User: Which patch of the target does the starting binder cover? The target is an acylphosphatase from Bacillaceae, possibly one domain of a longer protein, and the binder is an antibody Fv with a heavy chain (HC) and a light chain (LC).
Target sequence: METKRLLVFGNTQGVGFRKYTRKVAYLYNIAGWVQNKPDGSVEIVAQGSSEMMELFIEKVKKGPKKAIVSKVNVLSVNCNKNYKAFKILRK
Starting binder: VH: EVQLQQSGPELVKPGASVKVSCKASGYNFTDSMIYWVKQNHGESLEWIAYIRVRFDTPFYNQKFQGKATVTLDKSSSTAFMHLNSLTSEDSAVYYCARLLLYFDFWGQGTLVTVSA VL: QAVVTQESALTTSPGETVTLTCRSSTGAITTATDVNWVQEKPDHLFSGLIGVTNRRVPGVPARFSGSLTGDKAVLTITGAQTEDEAIYFCALRYGTNAVFGGGTKLTVL

Predicted structure:
């Protein structure tokens, strides 16, 4: 069980990226959340097994058809919170 | 070695309920999803539900909402499927299957026969 | 819900290459779709062959490969063997759904 924080850069807002991310998260048994950031990037917190995390990150790097993903920063984080769903966070 | 051992066959009357068990061994149960699949007489397969073991979170095929309920006992590494209000259309073989990356291991099947 | 279509039956001979196809009624298979191939041998013996579209389950012979071609998923058996006589199901996983195809009965003569 590991927790990763992803920062996704490129043309990633307004292209269905958050809905795509949630679909992929459920596909690979990932819990956490995704949100748009004011700077135009997308932030993801993901929890899951190492194997499923690798697949999840691979799909995030591809993105949905209309997105252009130029860079994904992946950070391992210590997290005492256990997520049970994958949510789209809105402001 | 990975095994999924299902409970034995059930012969029941219309209107009754059954609870099918699927005991997992040989791997870390919480890393997987357990799928429940119905095989009809025409040999077609239909997914019923799955449960994300780590989160104790079930997801249902809309066709089986209200018919099936899936649960876990993590201490015994066992998944359960409860079928209610049985009719002859529910007579089938029911499988559990593990998903980590793929549907790699399947239970042996549980025959449920609904007969008046 | 989507209908997943497969050939109902195919016949091949030992040593030949055979392809099985899998299509969705609701459109093209996307990057958010995982394709699984499952084999059913006599006595209702199910085992996985392929997941994540093209990844072989450990222990599955190299003659089995999965791919996407156009709008369909394909299972290829290169150099079919008599023990490959079985029913082959594809399953499309996307979001919280899974949909199985009707299965292809492969006869090896």

Expert: It covers a patch built from two helical stretches and nearby loops, with residues numbered sequentially along each chain. One stretch offers K23, Y26, L27 and Y28, running into a loop at N29 to A31. The other offers E51, M52, L55, E58, K59 and K62. M1, G63 and the Y83 to A85 loop lie at the edges. So the surface mixes greasy and aromatic side chains with many lysines and a few acids.

HC mostly covers the N29 and Y83 to A85 loops, Y26 and M1, while its CDR-H3 reaches M52 and L55. LC covers Y20, L27, Y28 and the K59 end, and its R55 forms a salt bridge with the target's E58. The structures and the binding outcomes here are all computed, not measured, and may be wrong.

User: Start with CDR-H3. Is the HC L100→E variant a stronger binder than the working design?

Expert: No, it is predicted to be much weaker, so the working design keeps L100. The leucine only grazes the target's M52. With glutamate there, the model no longer settles on a reliable placement for the side chain, so its new contacts can't be read. A likely reason is that a charged side chain is a poor neighbor for greasy M52.

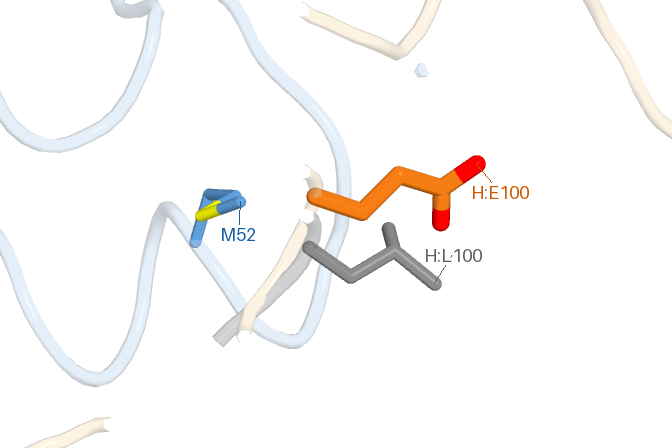
Close-up of HC L100→E, with the old side chain gray, the new one orange and the target's M52 blue. The close-ups each come from a single predicted structure, whose polar contacts are dashed; some don't hold up in repeat predictions, and the text doesn't count them.

User: On to CDR-L3. How does the LC Y94→D variant fare against the target compared with the working design?

Expert: It is predicted to fare better, and D94 joins the working design. Y94 makes only slight contact with the target's L27. D94 instead forms a salt bridge with the target's K23. The gain probably comes from placing a negative charge beside a lysine.

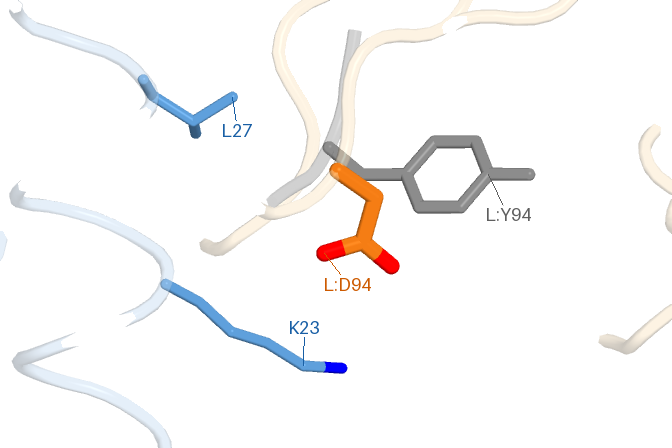
Close-up of LC Y94→D, with the target's K23 and L27.

User: Next door, could LC R93→K cost the binder some of its grip on the target?

Expert: Yes, the predicted grip loosens, and R93 stays. The arginine packs against the target's L27 and its side chain hydrogen-bonds to that residue's backbone. Lysine keeps the packing but loses the hydrogen bond. LC D34 picks up contacts with the target's Y28 and K59 in this model, yet they don't make up the difference. The lost hydrogen bond is the likeliest cause, since both side chains carry a positive charge.

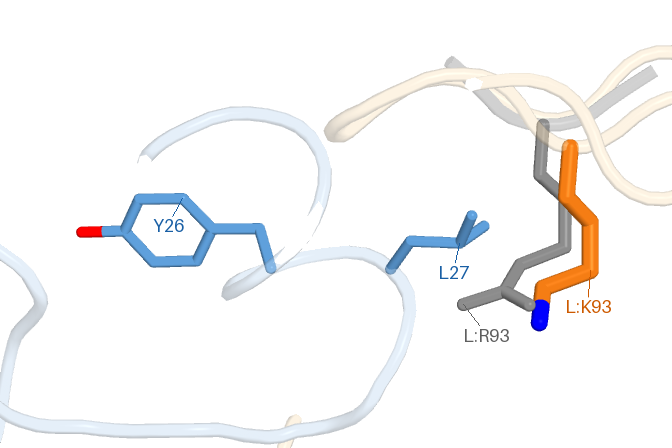
Close-up of LC R93→K, with the target's Y26 and L27.

User: Back in CDR-H3, is the HC L101→A variant a stronger binder than the working design?

Expert: Yes, it is predicted to be stronger, and A101 is carried forward. L101 packs against the target's E51 and M52, whereas the alanine only brushes M52 and L55. The edit gives up contact and still comes out ahead, so the contacts don't explain the result. A smaller side chain may relieve crowding, but that is a guess.

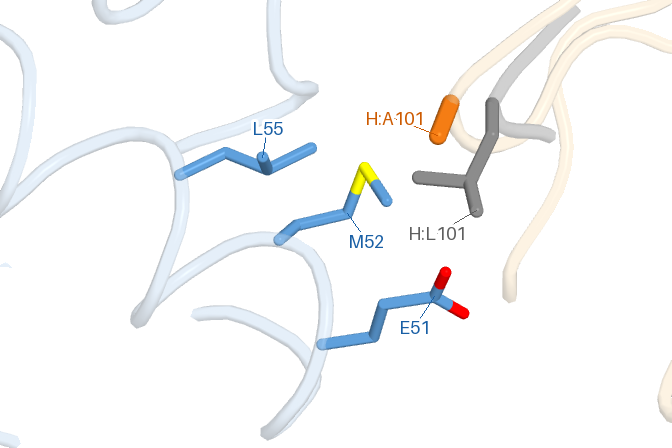
Close-up of HC L101→A, with the target's E51, M52 and L55.

User: Now CDR-H2. How does the HC R52→N variant fare compared with the working design?

Expert: It is predicted to fare much worse, so R52 stays. The arginine does two jobs: it packs on the target's Y26 and hydrogen-bonds to N29. Asparagine keeps the hydrogen bond but loses the packing. LC R55 gains some packing on the target's L55, which doesn't compensate. Asparagine is probably too short to cover the tyrosine.

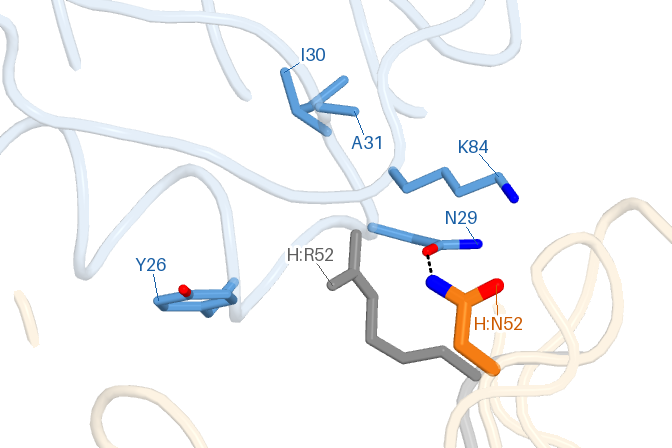
Close-up of HC R52→N, with the target's Y26, N29, I30, A31 and K84.

User: In CDR-L1, could LC A32→L cost the binder some of its grip?

Expert: Yes, the grip is expected to loosen, and A32 stays. Both the alanine and the leucine pack on the target's Y20, so the listed contacts show no loss. The bulkier leucine may simply be a tight fit there, though the model doesn't show this directly.

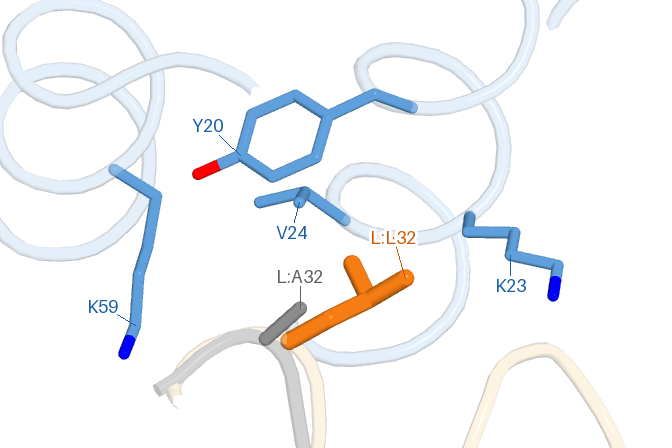
Close-up of LC A32→L, with the target's Y20, K23, V24 and K59.

User: In CDR-H1, is the HC M33→V variant a stronger binder than the working design?

Expert: No, it is predicted to be weaker, and M33 stays. The methionine packs on the target's N29, and valine hardly reaches it. Valine is shorter, which probably accounts for the lost contact.

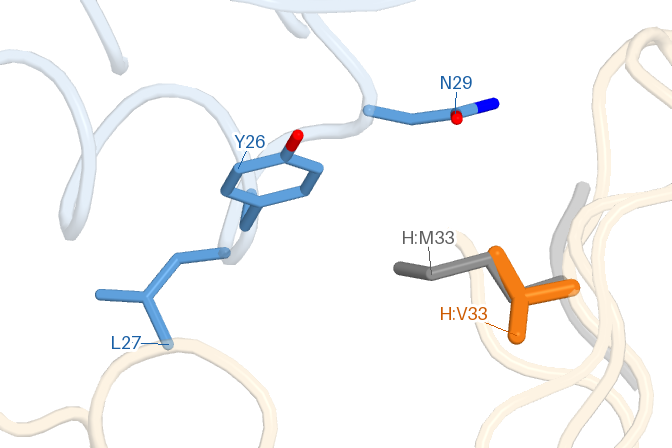
Close-up of HC M33→V, with the target's Y26, L27 and N29.

User: Returning to CDR-L1, how does the LC D34→Y variant fare against the target?

Expert: Much worse, according to the prediction, so D34 stays. The aspartate packs on the target's L27 and Y28 and hydrogen-bonds to Y28. The model can't place the tyrosine reliably, so there are no new contacts to interpret. Tyrosine is much larger and lacks the negative charge, and either change could be responsible.

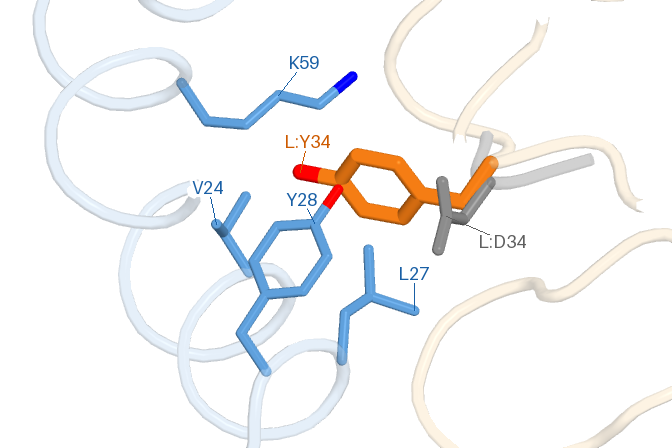
Close-up of LC D34→Y, with the variant laid onto the earlier design's pose and the target's V24, L27, Y28 and K59 shown.

User: At the CDR-H2 edge, could HC R54→L cost the binder some of its grip?

Expert: Yes, the modelled grip weakens, and R54 stays. Arginine and leucine both pack on the target's M1, and HC R52 even gains packing on N29. The contacts therefore don't account for the loss. The edit does remove a positive charge, which may matter, but no charged partner appears in the model.

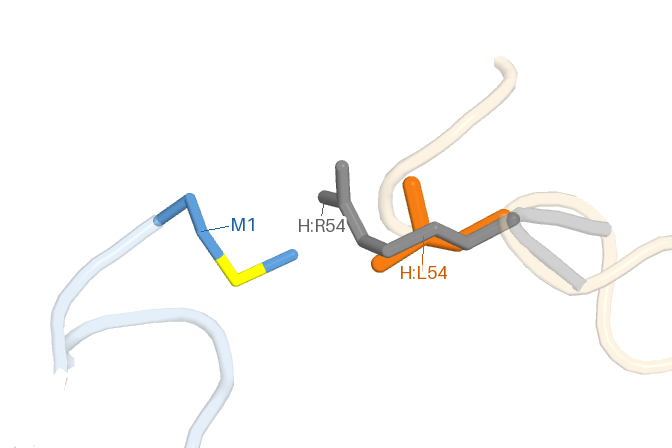
Close-up of HC R54→L, with the target's M1.

User: At the tip of CDR-L1, is the LC T31→H variant a stronger binder than the working design?

Expert: Yes, it is predicted to be stronger, and H31 is carried forward. T31 makes a hydrogen bond to the target's K59 through its own backbone, and histidine preserves it. The new side chain also packs on the target's Y20 and K62 and hydrogen-bonds to the backbone of G63. A larger, aromatic and polar side chain plausibly suits this mix of tyrosine, lysine and exposed backbone.

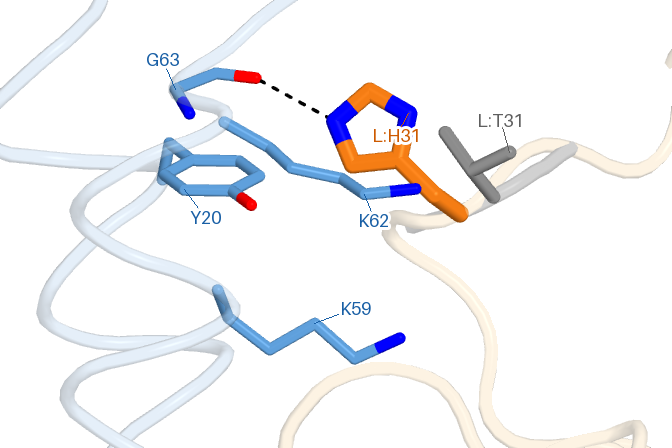
Close-up of LC T31→H, with the target's Y20, K59, K62 and G63.

User: In CDR-H2 again, how does the HC F55→L variant fare compared with the working design?

Expert: It is predicted to fare worse, so F55 stays. The phenylalanine packs on the target's A31 and K84, while leucine keeps only K84. Nearby, HC R52 swaps its hydrogen bond to N29 for packing, and HC R54 gains a hydrogen bond to N29's backbone. Overall the trade looks unfavorable, probably because leucine is smaller and lacks the flat aromatic ring.

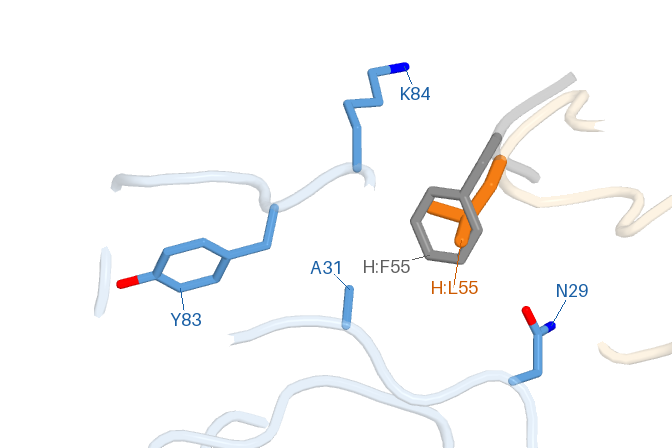
Close-up of HC F55→L, with the target's N29, A31, Y83 and K84.

User: In CDR-L3, could LC G95→A cost the binder some of its grip?

Expert: Yes, and the predicted loss is large, so G95 stays. The glycine lightly touches the target's K23, Y26 and L27. The alanine packs on K23, but the salt bridge between LC D94 and K23 disappears. So does the packing of LC T96 on Y26 and of HC M33 on N29, although HC R52 gains packing on N29. Even one added methyl group seems to disturb the neighbors here.

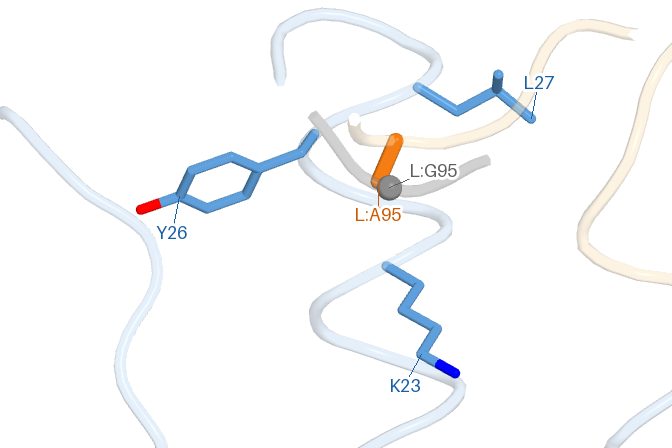
Close-up of LC G95→A, with the target's K23, Y26 and L27.

User: The working design has changed since HC R52→N came up. With H31 now in LC, is that variant a stronger binder than the working design?

Expert: No, it is again predicted to be weaker, though the loss is no longer rated as large. R52 stays. As before, asparagine keeps the hydrogen bond to the target's N29 and loses the packing on Y26. The same explanation fits: asparagine offers too little side chain to cover the tyrosine.

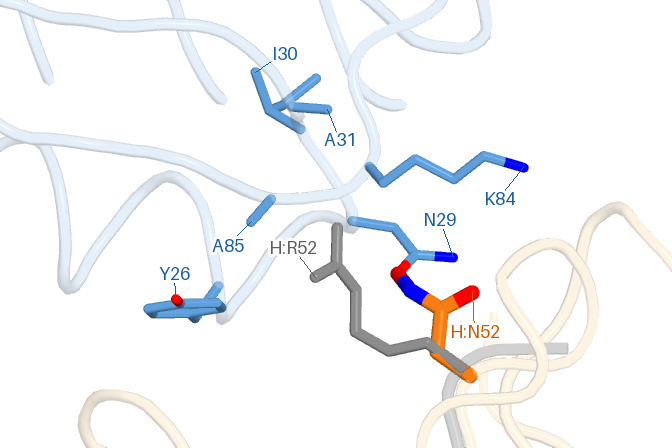
Close-up of HC R52→N in the design carrying LC H31, with the target's Y26, N29, I30, A31, K84 and A85.

User: And in CDR-H3, how does the HC L100→I variant fare?

Expert: About equally, by the prediction, so the working design keeps L100. Leucine only grazes the target's M52, and isoleucine packs on it more fully, without a predicted benefit. The two are similar in size and both greasy, which may be why swapping them matters so little.

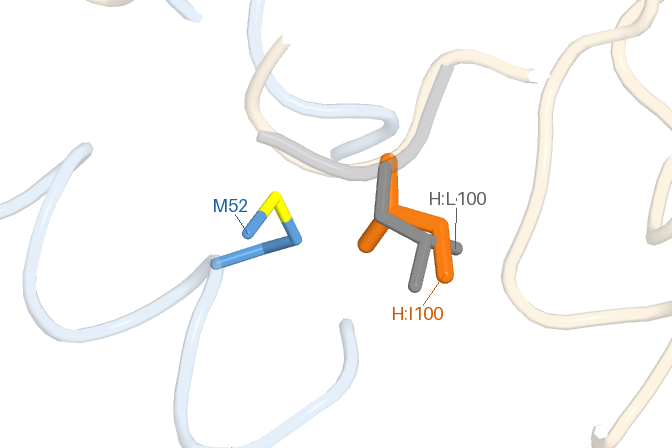
Close-up of HC L100→I, with the target's M52.

User: What about an aromatic at HC 52: could R52→F cost the binder some of its grip?

Expert: Yes, the grip is predicted to loosen, and R52 stays. Phenylalanine keeps the packing on the target's Y26 but loses the hydrogen bond to N29, which its side chain can't make. HC M33 also loses its packing on N29. Asparagine keeps the hydrogen bond without the packing, and phenylalanine does the reverse. Both are predicted to be weaker than arginine, which does both.

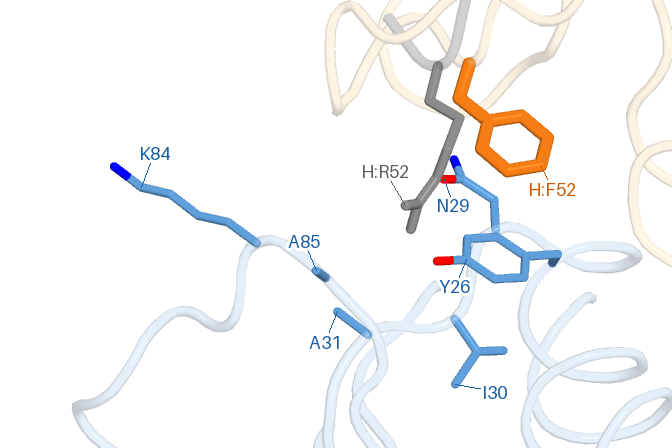
Close-up of HC R52→F, with the target's Y26, N29, I30, A31, K84 and A85.

User: Where does that leave the working design?

Expert: The overall best is the start with LC Y94→D, HC L101→A and LC T31→H, and it is predicted to bind far better than the start.
Final design: VH: EVQLQQSGPELVKPGASVKVSCKASGYNFTDSMIYWVKQNHGESLEWIAYIRVRFDTPFYNQKFQGKATVTLDKSSSTAFMHLNSLTSEDSAVYYCARLLAYFDFWGQGTLVTVSA VL: QAVVTQESALTTSPGETVTLTCRSSTGAITHATDVNWVQEKPDHLFSGLIGVTNRRVPGVPARFSGSLTGDKAVLTITGAQTEDEAIYFCALRDGTNAVFGGGTKLTVL

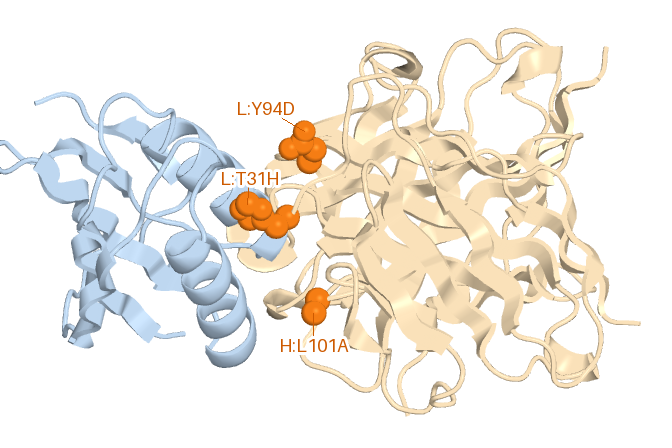
The whole final complex, with the target pale blue, the binder pale orange and the side chains that differ from the start shown as orange spheres.

User: So what does this target want from a binder?

Expert: On the HC side, the predictions favor an arginine at 52, which can pack on the target's Y26 and hydrogen-bond to N29 at once. They favor a long, greasy side chain at 33 to reach N29, and an aromatic at 55 against A31 and K84. Arginine is preferred to leucine at 54, for reasons the contacts leave open. In CDR-H3, position 100 accepts leucine or isoleucine but not glutamate, and alanine does better than leucine at 101.

On the LC side, the lysines reward well-placed partners: an acid at 94 for K23, and a histidine at 31 that reaches Y20, K62 and the backbone of G63. Arginine at 93 holds L27's backbone better than lysine does. Positions 32, 34 and 95 favor the alanine, aspartate and glycine already there.

What to avoid, on these predictions, is an acid facing M52, extra bulk at LC 32, 34 or 95, and any swap at HC 52 that keeps only half of arginine's work. More contact isn't a reliable guide either: HC L101→A gives some up and is still predicted to bind better.